Mutational analysis of a nanobody designed against a superoxide dismutase family protein

The target was a superoxide dismutase family protein from Polymorphobacter multimanifer, possibly a single domain of it. The site lay mainly on β-strands and adjoining loops, and the binder was a 121-residue nanobody. All structures and outcomes described here are computed predictions and may differ from real binding.

Target sequence: MRALLPLLLVLSGCAADRATSLGKVGGEAPRLVLTTPLVATNGATIGEAVLTEVASVDRIFIRAKGLPAGRHPVTIHAVARCSGDGFADAGAELPGVLPPIEAESDGRADLFADLPAPRLRGAADARLDADGMALIVRVAGQPIGCAAFRAR

Starting binder sequence: EVQLVESGGGLVQAGGFLRLSCELRGSTSSTYFVAWFRQAPGKEREFVAGMFKLTFAAEFVKGRFTISRDNAKSTVYLQMSSLKPEDTAIYFCARGKEEGYYSYDEDDLYWGRGTQVTVSS

The two are predicted to dock like this:
């Protein structure tokens, strides 16, 4: 396939904001979409995190910039708070394995994945209950980015 | 006050194309979820496509309809292609009431008045 031709069709950067670089989130209609900034330890925005609930599954998307090339772990935490030393106020790491976020040589990085159980809402152990949840990105063991999703 | 003004509906033959527009008046649209819904006679209103950072489309229109936005014009578009008679409906623009948040609950959205799309055989 000639993949380069579709890229050349991105000519109207000033006319319309298109979400083509993020791709599509499955075919089912969303029931919930949450977005929040991904912030560095100094508070600067380094990206965005999105949680999506559809009927069959919950999904995560993270886009970040300024990461070294390679794969970097992302972990789920019990409290929607990106404060404290090394984002310590995000609380305990919760069970659930996410694939790493993959960074290109120019520092752009994406993660798109199904969230493991439990669901975001609708159960006694739902992730977005009283304390919300947070996501933490680590590079070489160091927490460098955090996204906090309030209880819903 | 938030207002959503749809335009661009009309009569089109099957297989045709149409672009709907929704002008978002009031708050800017860059941080709010935006969506198109439709309602055919005698049916419930249904989700067609939406976007924030990601594009979401209902299965029945996947690959035929594309949502986009022009933040400089505060306008959301629905590009419709390969139109079918079953796409005949009133199309409504909707916007989330809270930045960074969308819920299926119709009370969590602002609604436009709608624009009629009629697809003939």
């Amino acid at each position: 396939m000639r993949a380069l031709l579709p890229l050349l069709l991105v000519l109207s950067g000033c006319a319309a904001d298109r979400a083509t670089s993020l791709g599509k989130v499955g075919g089912e209609a969303p029931r919930l979409v949450l977005t929040t900034p991904l912030v560095a330890t100094n508070g600067a925005t380094i990206g965005e995190a999105v949680l999506t609930e559809v009927a069959s599954v919950d999904r995560i998307f993270i886009r970040a910039k300024g990461l070294p090339a390679g794969r970097h772990p992302v972990t789920i935490h019990a409290v929607a708070r990106c404060s404290g030393d090394g984002f310590a106020d995000a609380g305990a790491e919760l069970p659930g394995v996410l694939p790493p976020i993959e960074a290109e040589s120019d520092g752009r990085a994406d993660l798109f994945a199904d969230l493991p159980a439990p669901r975001l809402r609708g159960a006694a152990d739902a992730r977005l209950d009283a304390d919300g949840m947070a996501l933490i990105v680590r590079v070489a063991g160091q927490p460098i980015g955090c996204a906090a999703f309030r209880a819903r | 006050e938030v207002q959503l003004v749809e335009s661009g509906g009309g009569l089109v033959q099957a297989g045709g194309f149409l672009r709907l527009s929704c002008e978002l008046r009031g708050s800017t649209s860059s941080t709010y979820f935006v969506a198109w819904f439709r309602q055919a006679p005698g049916k419930e209103r249904e989700f067609v496509a939406g976007m924030f950072k990601l594009t979401f489309a209902a299965e029945f229109v996947k690959g035929r309809f594309t949502i986009s936005r022009d933040n400089a014009k505060s306008t959301v578009y629905l590009q419709m292609s390969s139109l079918k008679p079953e796409d005949t409906a009133i199309y409504f623009c909707a916007r989330g009431k809270e930045e960074g948040y969308y819920s299926y609950d119709e009370d969590d959205l602002y609604w436009g008045r709608g624009t009629q799309v009629t697809v003939s055989s």

Residues are numbered sequentially along each chain, without an antibody numbering scheme, and all mutations are in the binder. In the starting model, binder CDR3 ran along target residues 30 to 35, while CDR2 reached a neighboring surface that included target E48, T52 and F61. Each mutant was built on the running best, initially the starting design, and compared with it.

(1) M51Y in CDR2, with G100A, Y101F and Y102F in CDR3, rendered the binder much less sticky toward the target in the model. Binder M51 had made no steady contact, G100 had shared a backbone hydrogen bond with target T35, and Y101 had lain against target L32, L34 and R152. Binder Y102 had covered target P30 through V33, hydrogen-bonding to the backbone at both ends. The mutant could not be placed reliably, and no single mutation could be blamed.

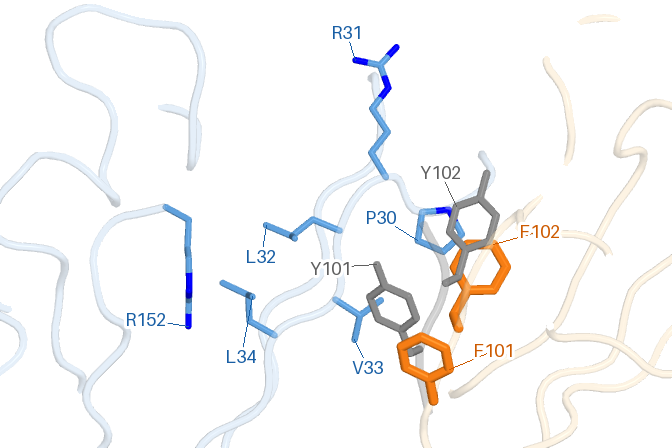
Binder Y102F and Y101F near target P30 through L34 and R152, with old side chains in gray, new ones in orange and target residues in blue. Dashes in these pictures mark polar contacts in a single prediction; a bond that most other predictions lack is treated as absent in the text.

(2) With V34A in CDR1, F52L and K53G in CDR2, and E99D in CDR3, the binder was predicted to bind more tightly. Binder L52 kept the phenylalanine's contact with target T35 and added target V33, a hydrophobic partner suited to leucine. Binder K53 had rested against target E48, whereas G53 only grazed that area, and positions 34 and 99 remained without steady contacts. The pose shifted, and binder F56 lost target V25. All four mutations were carried forward, with their separate contributions unknown.

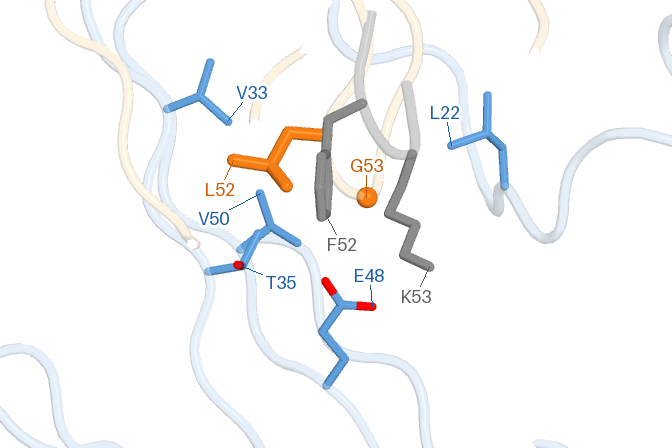
Binder K53G and F52L with target V33, T35, E48 and V50.

(3) The binder bearing L54Q in CDR2 was expected to stick far worse than the running best. The leucine had contacted target K24, G26, V50 and F61, and in a shifted pose the glutamine retained only V50 and F61. A polar amide was probably a poor match for these nonpolar side chains.

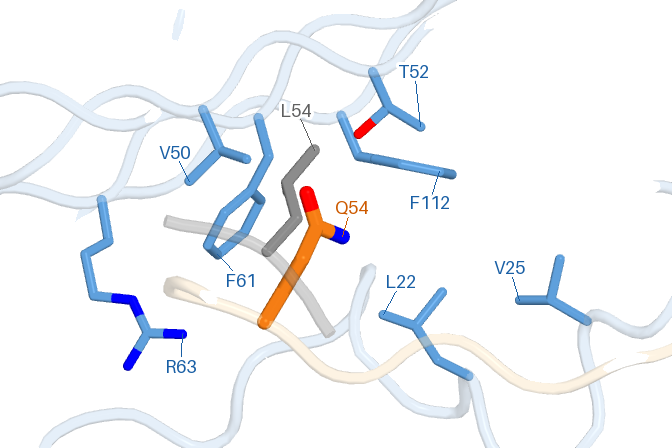
Binder L54Q with target V25, V50, T52 and F61.

(4) Pairing T55S in CDR2 with G100A in CDR3 was predicted to be a strongly affinity-reducing change. Binder T55 and G100 had formed backbone hydrogen bonds with target G26 and T35, respectively, and the mutant yielded no dependable pose. Serine and alanine can make the same bonds in principle, so altered loop geometry was a possible cause, although the two effects were not separated.

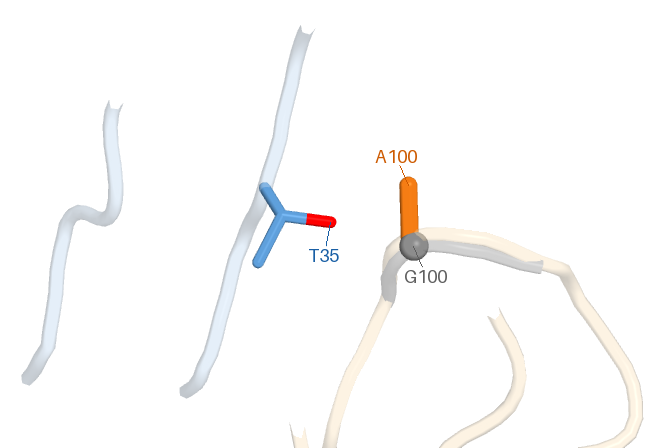
Binder G100A beside target T35, with the mutant superposed on the earlier design's pose.

(5) Modeling suggested that, upon F56Y in CDR2, the binder lost much of its affinity. The phenylalanine had sat among target G26, G27, P30, V33 and T52, and the position of the mutant was uncertain. Tyrosine adds only a hydroxyl, which may have lacked room or a hydrogen-bonding partner in this largely nonpolar patch.

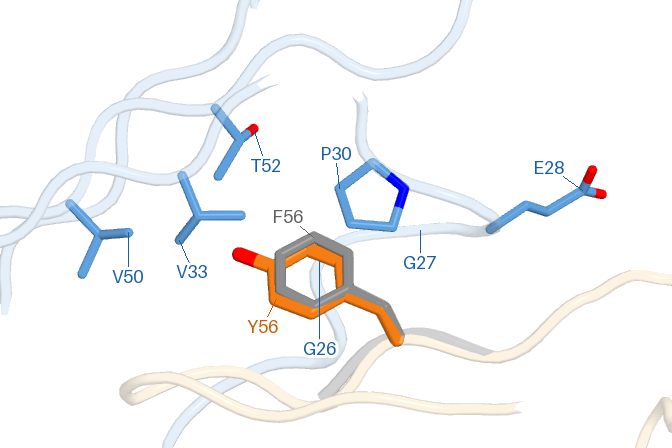
Binder F56Y among target G26, G27, P30, V33 and T52, with the mutant superposed on the earlier design's pose.

(6) Y102F in CDR3 strongly disfavored binding in the prediction. The tyrosine had lain against target P30, L32 and V33, with a backbone hydrogen bond to V33, and no convincing complex emerged without its hydroxyl. The hydrogen bond to target P30 seen in the starting model hinted at a role for that group. However, the running best did not show this bond, so the contacts did not fully explain the loss.

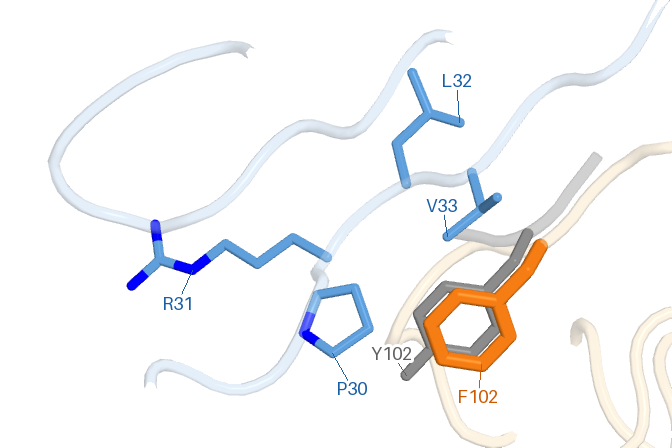
Binder Y102F with target P30, R31, L32 and V33.

(7) L52S, G53I and F56L in CDR2, with E98W in CDR3, left the modeled binder far less sticky. Binder S52 only brushed target V33 and T35, while I53 gained target T35 and E48. Binder L56 touched target L22 and P30 but lost the rest of the phenylalanine's patch, and W98 traded a salt bridge with target R152 for packing against L34 and R152. In the shifted pose, binder L54 and T55 made new contacts in the region of target T20 and L22, but G100 lost its bond to target T35 and Y101 left target L32 and L34. The gains apparently did not offset the losses.

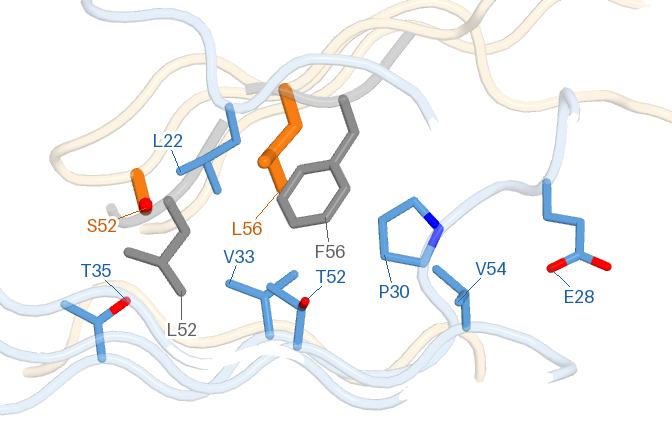
Binder F56L and L52S with target L22, P30, V33, T35 and T52.

(8) With Y101R, Y102W, Y104K and D105R in CDR3, the binder was predicted to bind much more loosely. The tyrosines had together covered target P30 through L34 and R152, with binder Y104 hydrogen-bonded to the backbone of target R31, while D105 had no steady partner. No reliable pose was found. Added positive charge near target R31 and R152 could have been repulsive, and the tryptophan may have been too bulky, but neither effect was isolated.

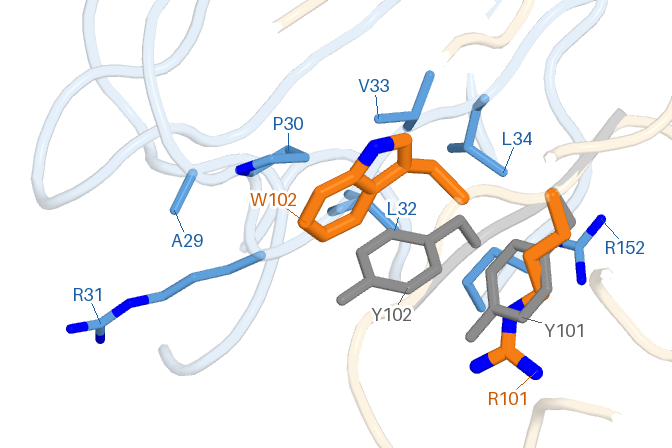
Binder Y102W and Y101R near target P30 through L34 and R152, with the mutant superposed on the earlier design's pose.

(9) The binder bearing F33V in CDR1 was predicted to stick far worse than the running best. The phenylalanine had only skimmed target P30 and V33, yet the mutant could not be docked with confidence. Such faint contacts did not account for the size of the effect.

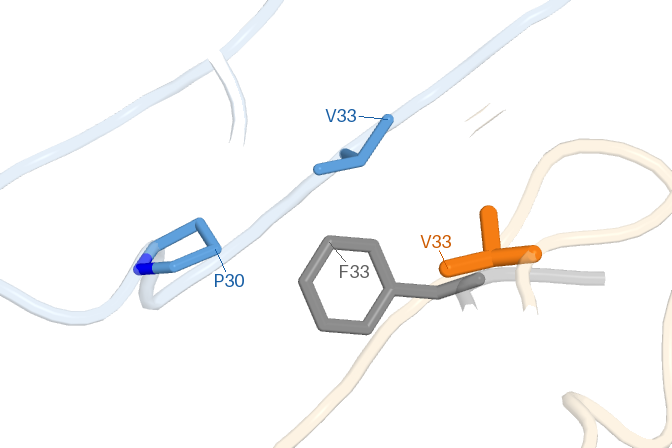
Binder F33V with target P30 and V33.

(10) L54E and F56I in CDR2, with Y102L and D105N in CDR3, amounted to a large reduction in computed affinity. Binder L54 had contacted target V50 and F61, and F56 and Y102 had both covered target P30 and V33, while D105 lacked a steady contact. The model did not settle on a pose. Placing a charge on a hydrophobic surface and removing two aromatic rings were both plausible causes.

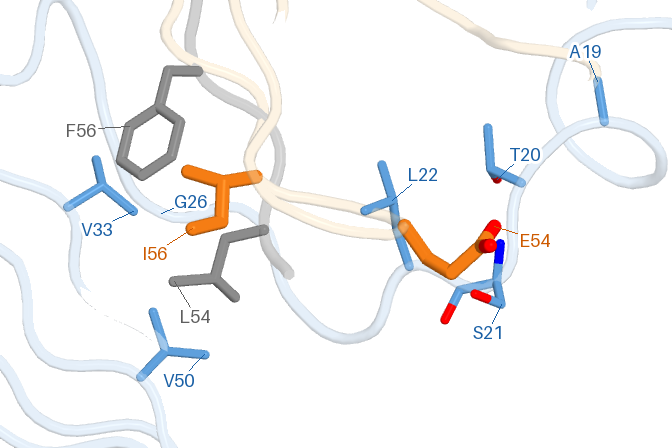
Binder F56I and L54E near target L22, G26, V33 and V50, with the mutant superposed on the earlier design's pose.

(11) Modeling suggested that, upon Y104D in CDR3, the binder gained affinity. The pose shifted, but the aspartate kept both the tyrosine's backbone hydrogen bond with target R31 and its packing against that residue, so the ring was dispensable. A negative charge may have suited the nearby arginine, although no salt bridge was seen. Y104D joined the running best.

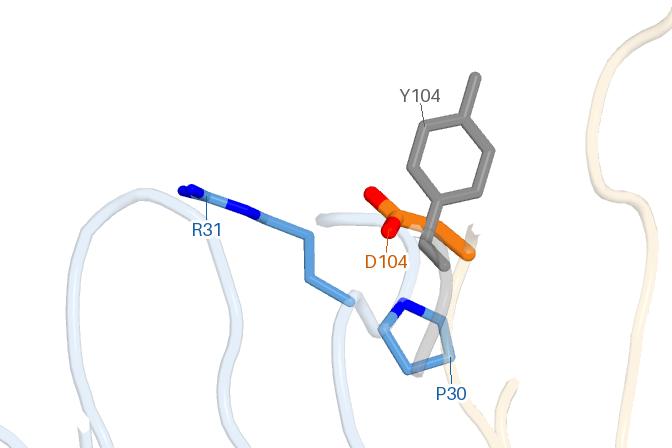
Binder Y104D with target P30 and R31.

(12) A58Q in CDR2 had a roughly neutral influence on predicted binding. The alanine had made marginal contact with target G27, and the longer glutamine reached target A29 in a shifted pose. This added contact with a target loop brought no evident benefit, and the mutation was not kept.

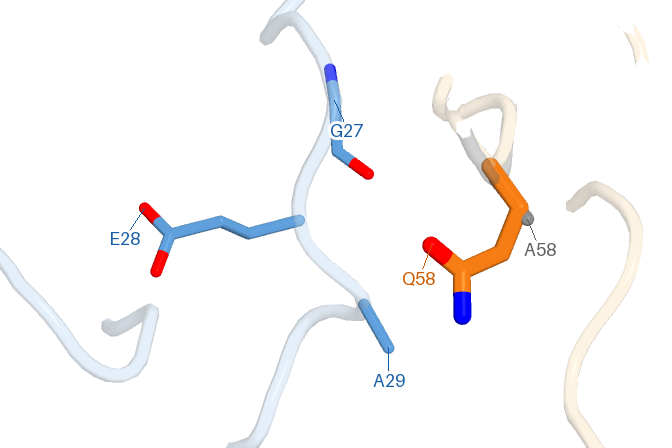
Binder A58Q with target G27, E28 and A29, with the old binder superposed on the new pose.

(13) F33A in CDR1 and T55D in CDR2 together made the binder stickier in the model. Binder A33 gave up a faint contact with target V33. Binder T55 had by then no steady partner, whereas D55 lay against target K24 and formed backbone hydrogen bonds with target G23 and V25. As the pose shifted, binder A57 also bonded to the target V25 backbone and L54 reached target G23, while Y102 lost contact with target R31 and a hydrogen bond to P30 that it had regained. The backbone pairing, perhaps helped by an acid beside a lysine, may have driven the gain, but neither mutation was tested alone. Both were carried forward.

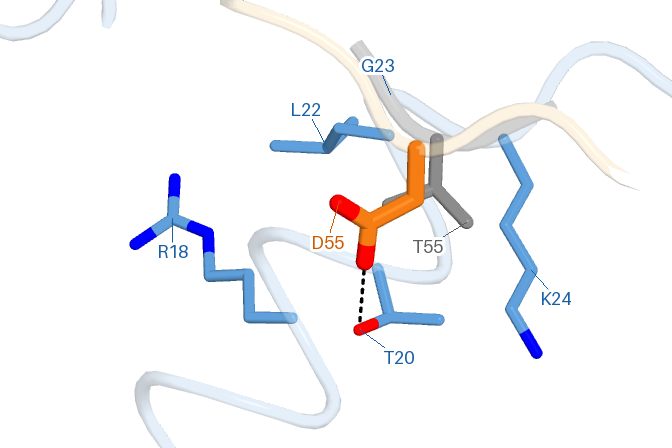
Binder T55D with target L22, G23 and K24.

(14) With L52R and F56Y in CDR2, the binder was expected to bind far more loosely. Binder R52 exchanged packing against target V33 and T35 for a salt bridge with target E48. Binder Y56 kept target V25 and P30 and gained G23, but lost V33 and T52. In the shifted pose, binder A33 and F47 picked up target V33 and E28, respectively, while L54 left target G23, V50 and F61. The salt bridge apparently could not replace the lost hydrophobic packing, and the result agreed with that of F56Y alone.

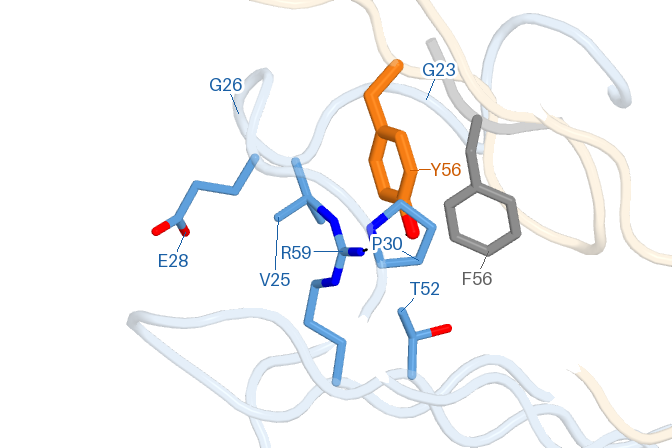
Binder F56Y with target G23, V25, P30 and T52.

(15) The binder bearing D104G in CDR3 was predicted to stick much worse than the running best. The glycine lost the backbone hydrogen bond with target R31 and hardly met that residue, and binder D55 and A57 lost their bonds to target V25. Since both tyrosine and aspartate had supported the R31 bond, glycine may have left the loop too flexible to hold it.

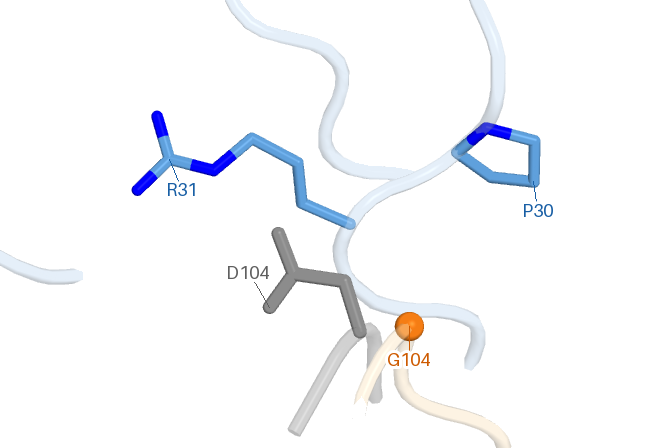
Binder D104G with target P30 and R31.

(16) Y102G in CDR3 was a strongly affinity-reducing change in the modeled complex. The packing against target P30, L32 and V33 disappeared, along with the backbone hydrogen bond to V33. The binder adopted a different pose, with the glycine only brushing target V33, L34 and R152. The tyrosine therefore appeared to help fix the binder's orientation.

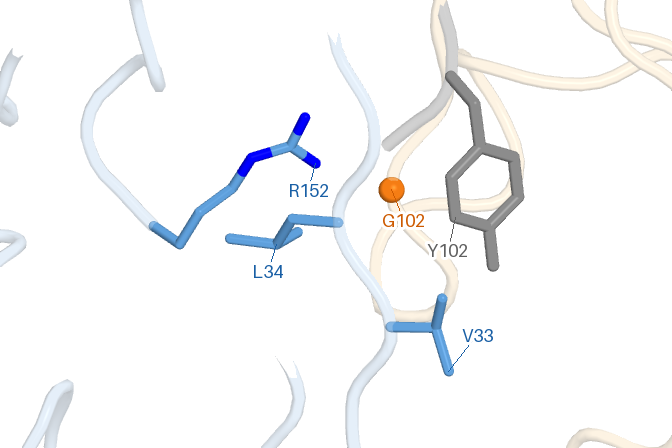
Binder Y102G with target V33, L34 and R152, with the old binder superposed on the new pose.

(17) Modeling suggested that, upon Y101W in CDR3, the binder lost considerable affinity. The tyrosine had fitted against target L32, L34 and R152, where its ring could meet both the leucines and the long arginine side chain. The mutant had no trustworthy pose, possibly because the indole did not match the shape of that surface.

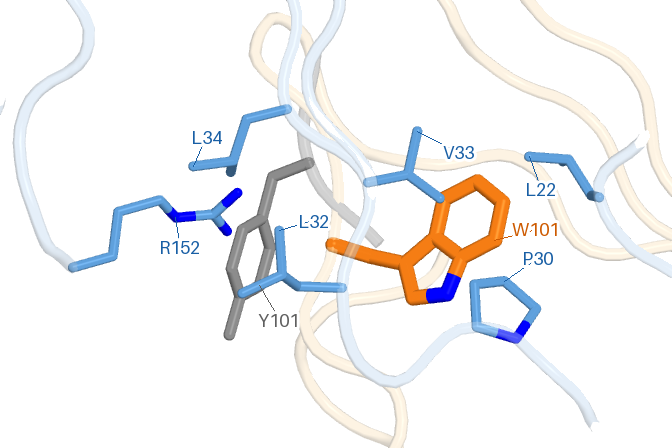
Binder Y101W with target L32, L34 and R152.

(18) G100D in CDR3 was predicted to disfavor binding strongly. The aspartate preserved the backbone hydrogen bond with target T35 and added a salt bridge with target R152. However, the pose shifted, binder L54 lost target G23, and D55 lost its bonds to target G23 and V25. Accommodating a side chain here may have pulled CDR2 out of position, a reading consistent with the poor predictions for both mutants containing G100A.

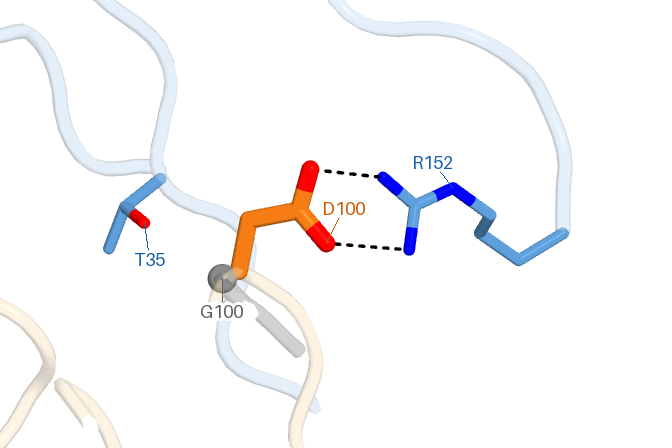
Binder G100D with target T35 and R152.

The best design overall was mutant 13, which carried F33A, V34A, F52L, K53G, T55D, E99D and Y104D. It was predicted to bind far better than the starting design, with a confidently modeled interface.

Final binder sequence: EVQLVESGGGLVQAGGFLRLSCELRGSTSSTYAAAWFRQAPGKEREFVAGMLGLDFAAEFVKGRFTISRDNAKSTVYLQMSSLKPEDTAIYFCARGKEDGYYSDDEDDLYWGRGTQVTVSS

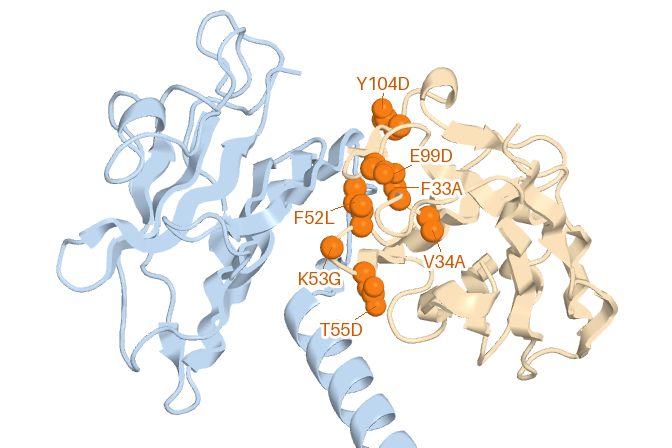
The final complex, with the target in pale blue, the binder in pale orange and side chains that differ from the start as orange spheres.

The predictions favored a binder that combined nonpolar packing with backbone hydrogen bonds. In CDR2, they favored leucine at 54 against target V25, V50 and F61, and phenylalanine at 56 against target V25, P30, V33 and T52. Leucine at 52 covered target V33 and T35, and aspartate at 55 paired with the backbone of target G23 and V25, although both were introduced alongside other mutations. Binder A57 and E59 extended the backbone bonding to target V25 and G27, and framework F47 covered target A29 and P30.

In CDR3, the predictions favored glycine at 100 beside target T35, tyrosine at 101 against target L32, L34 and R152, and tyrosine at 102 against target P30, L32 and V33. Aspartate was preferred over tyrosine or glycine at 104, beside target R31. Binder E98, never mutated alone, formed salt bridges with target R150 and R152.

The models argued against polar residues at binder position 54, an added hydroxyl at 56, a side chain at 100, a larger ring at 101, loss of the hydroxyl or ring at 102, and glycine at 104. Valine at 33 was also disfavored, for unclear reasons, and added positive charge in CDR3 was suspect. New salt bridges did not improve predicted binding when they came at the expense of existing packing or backbone hydrogen bonds.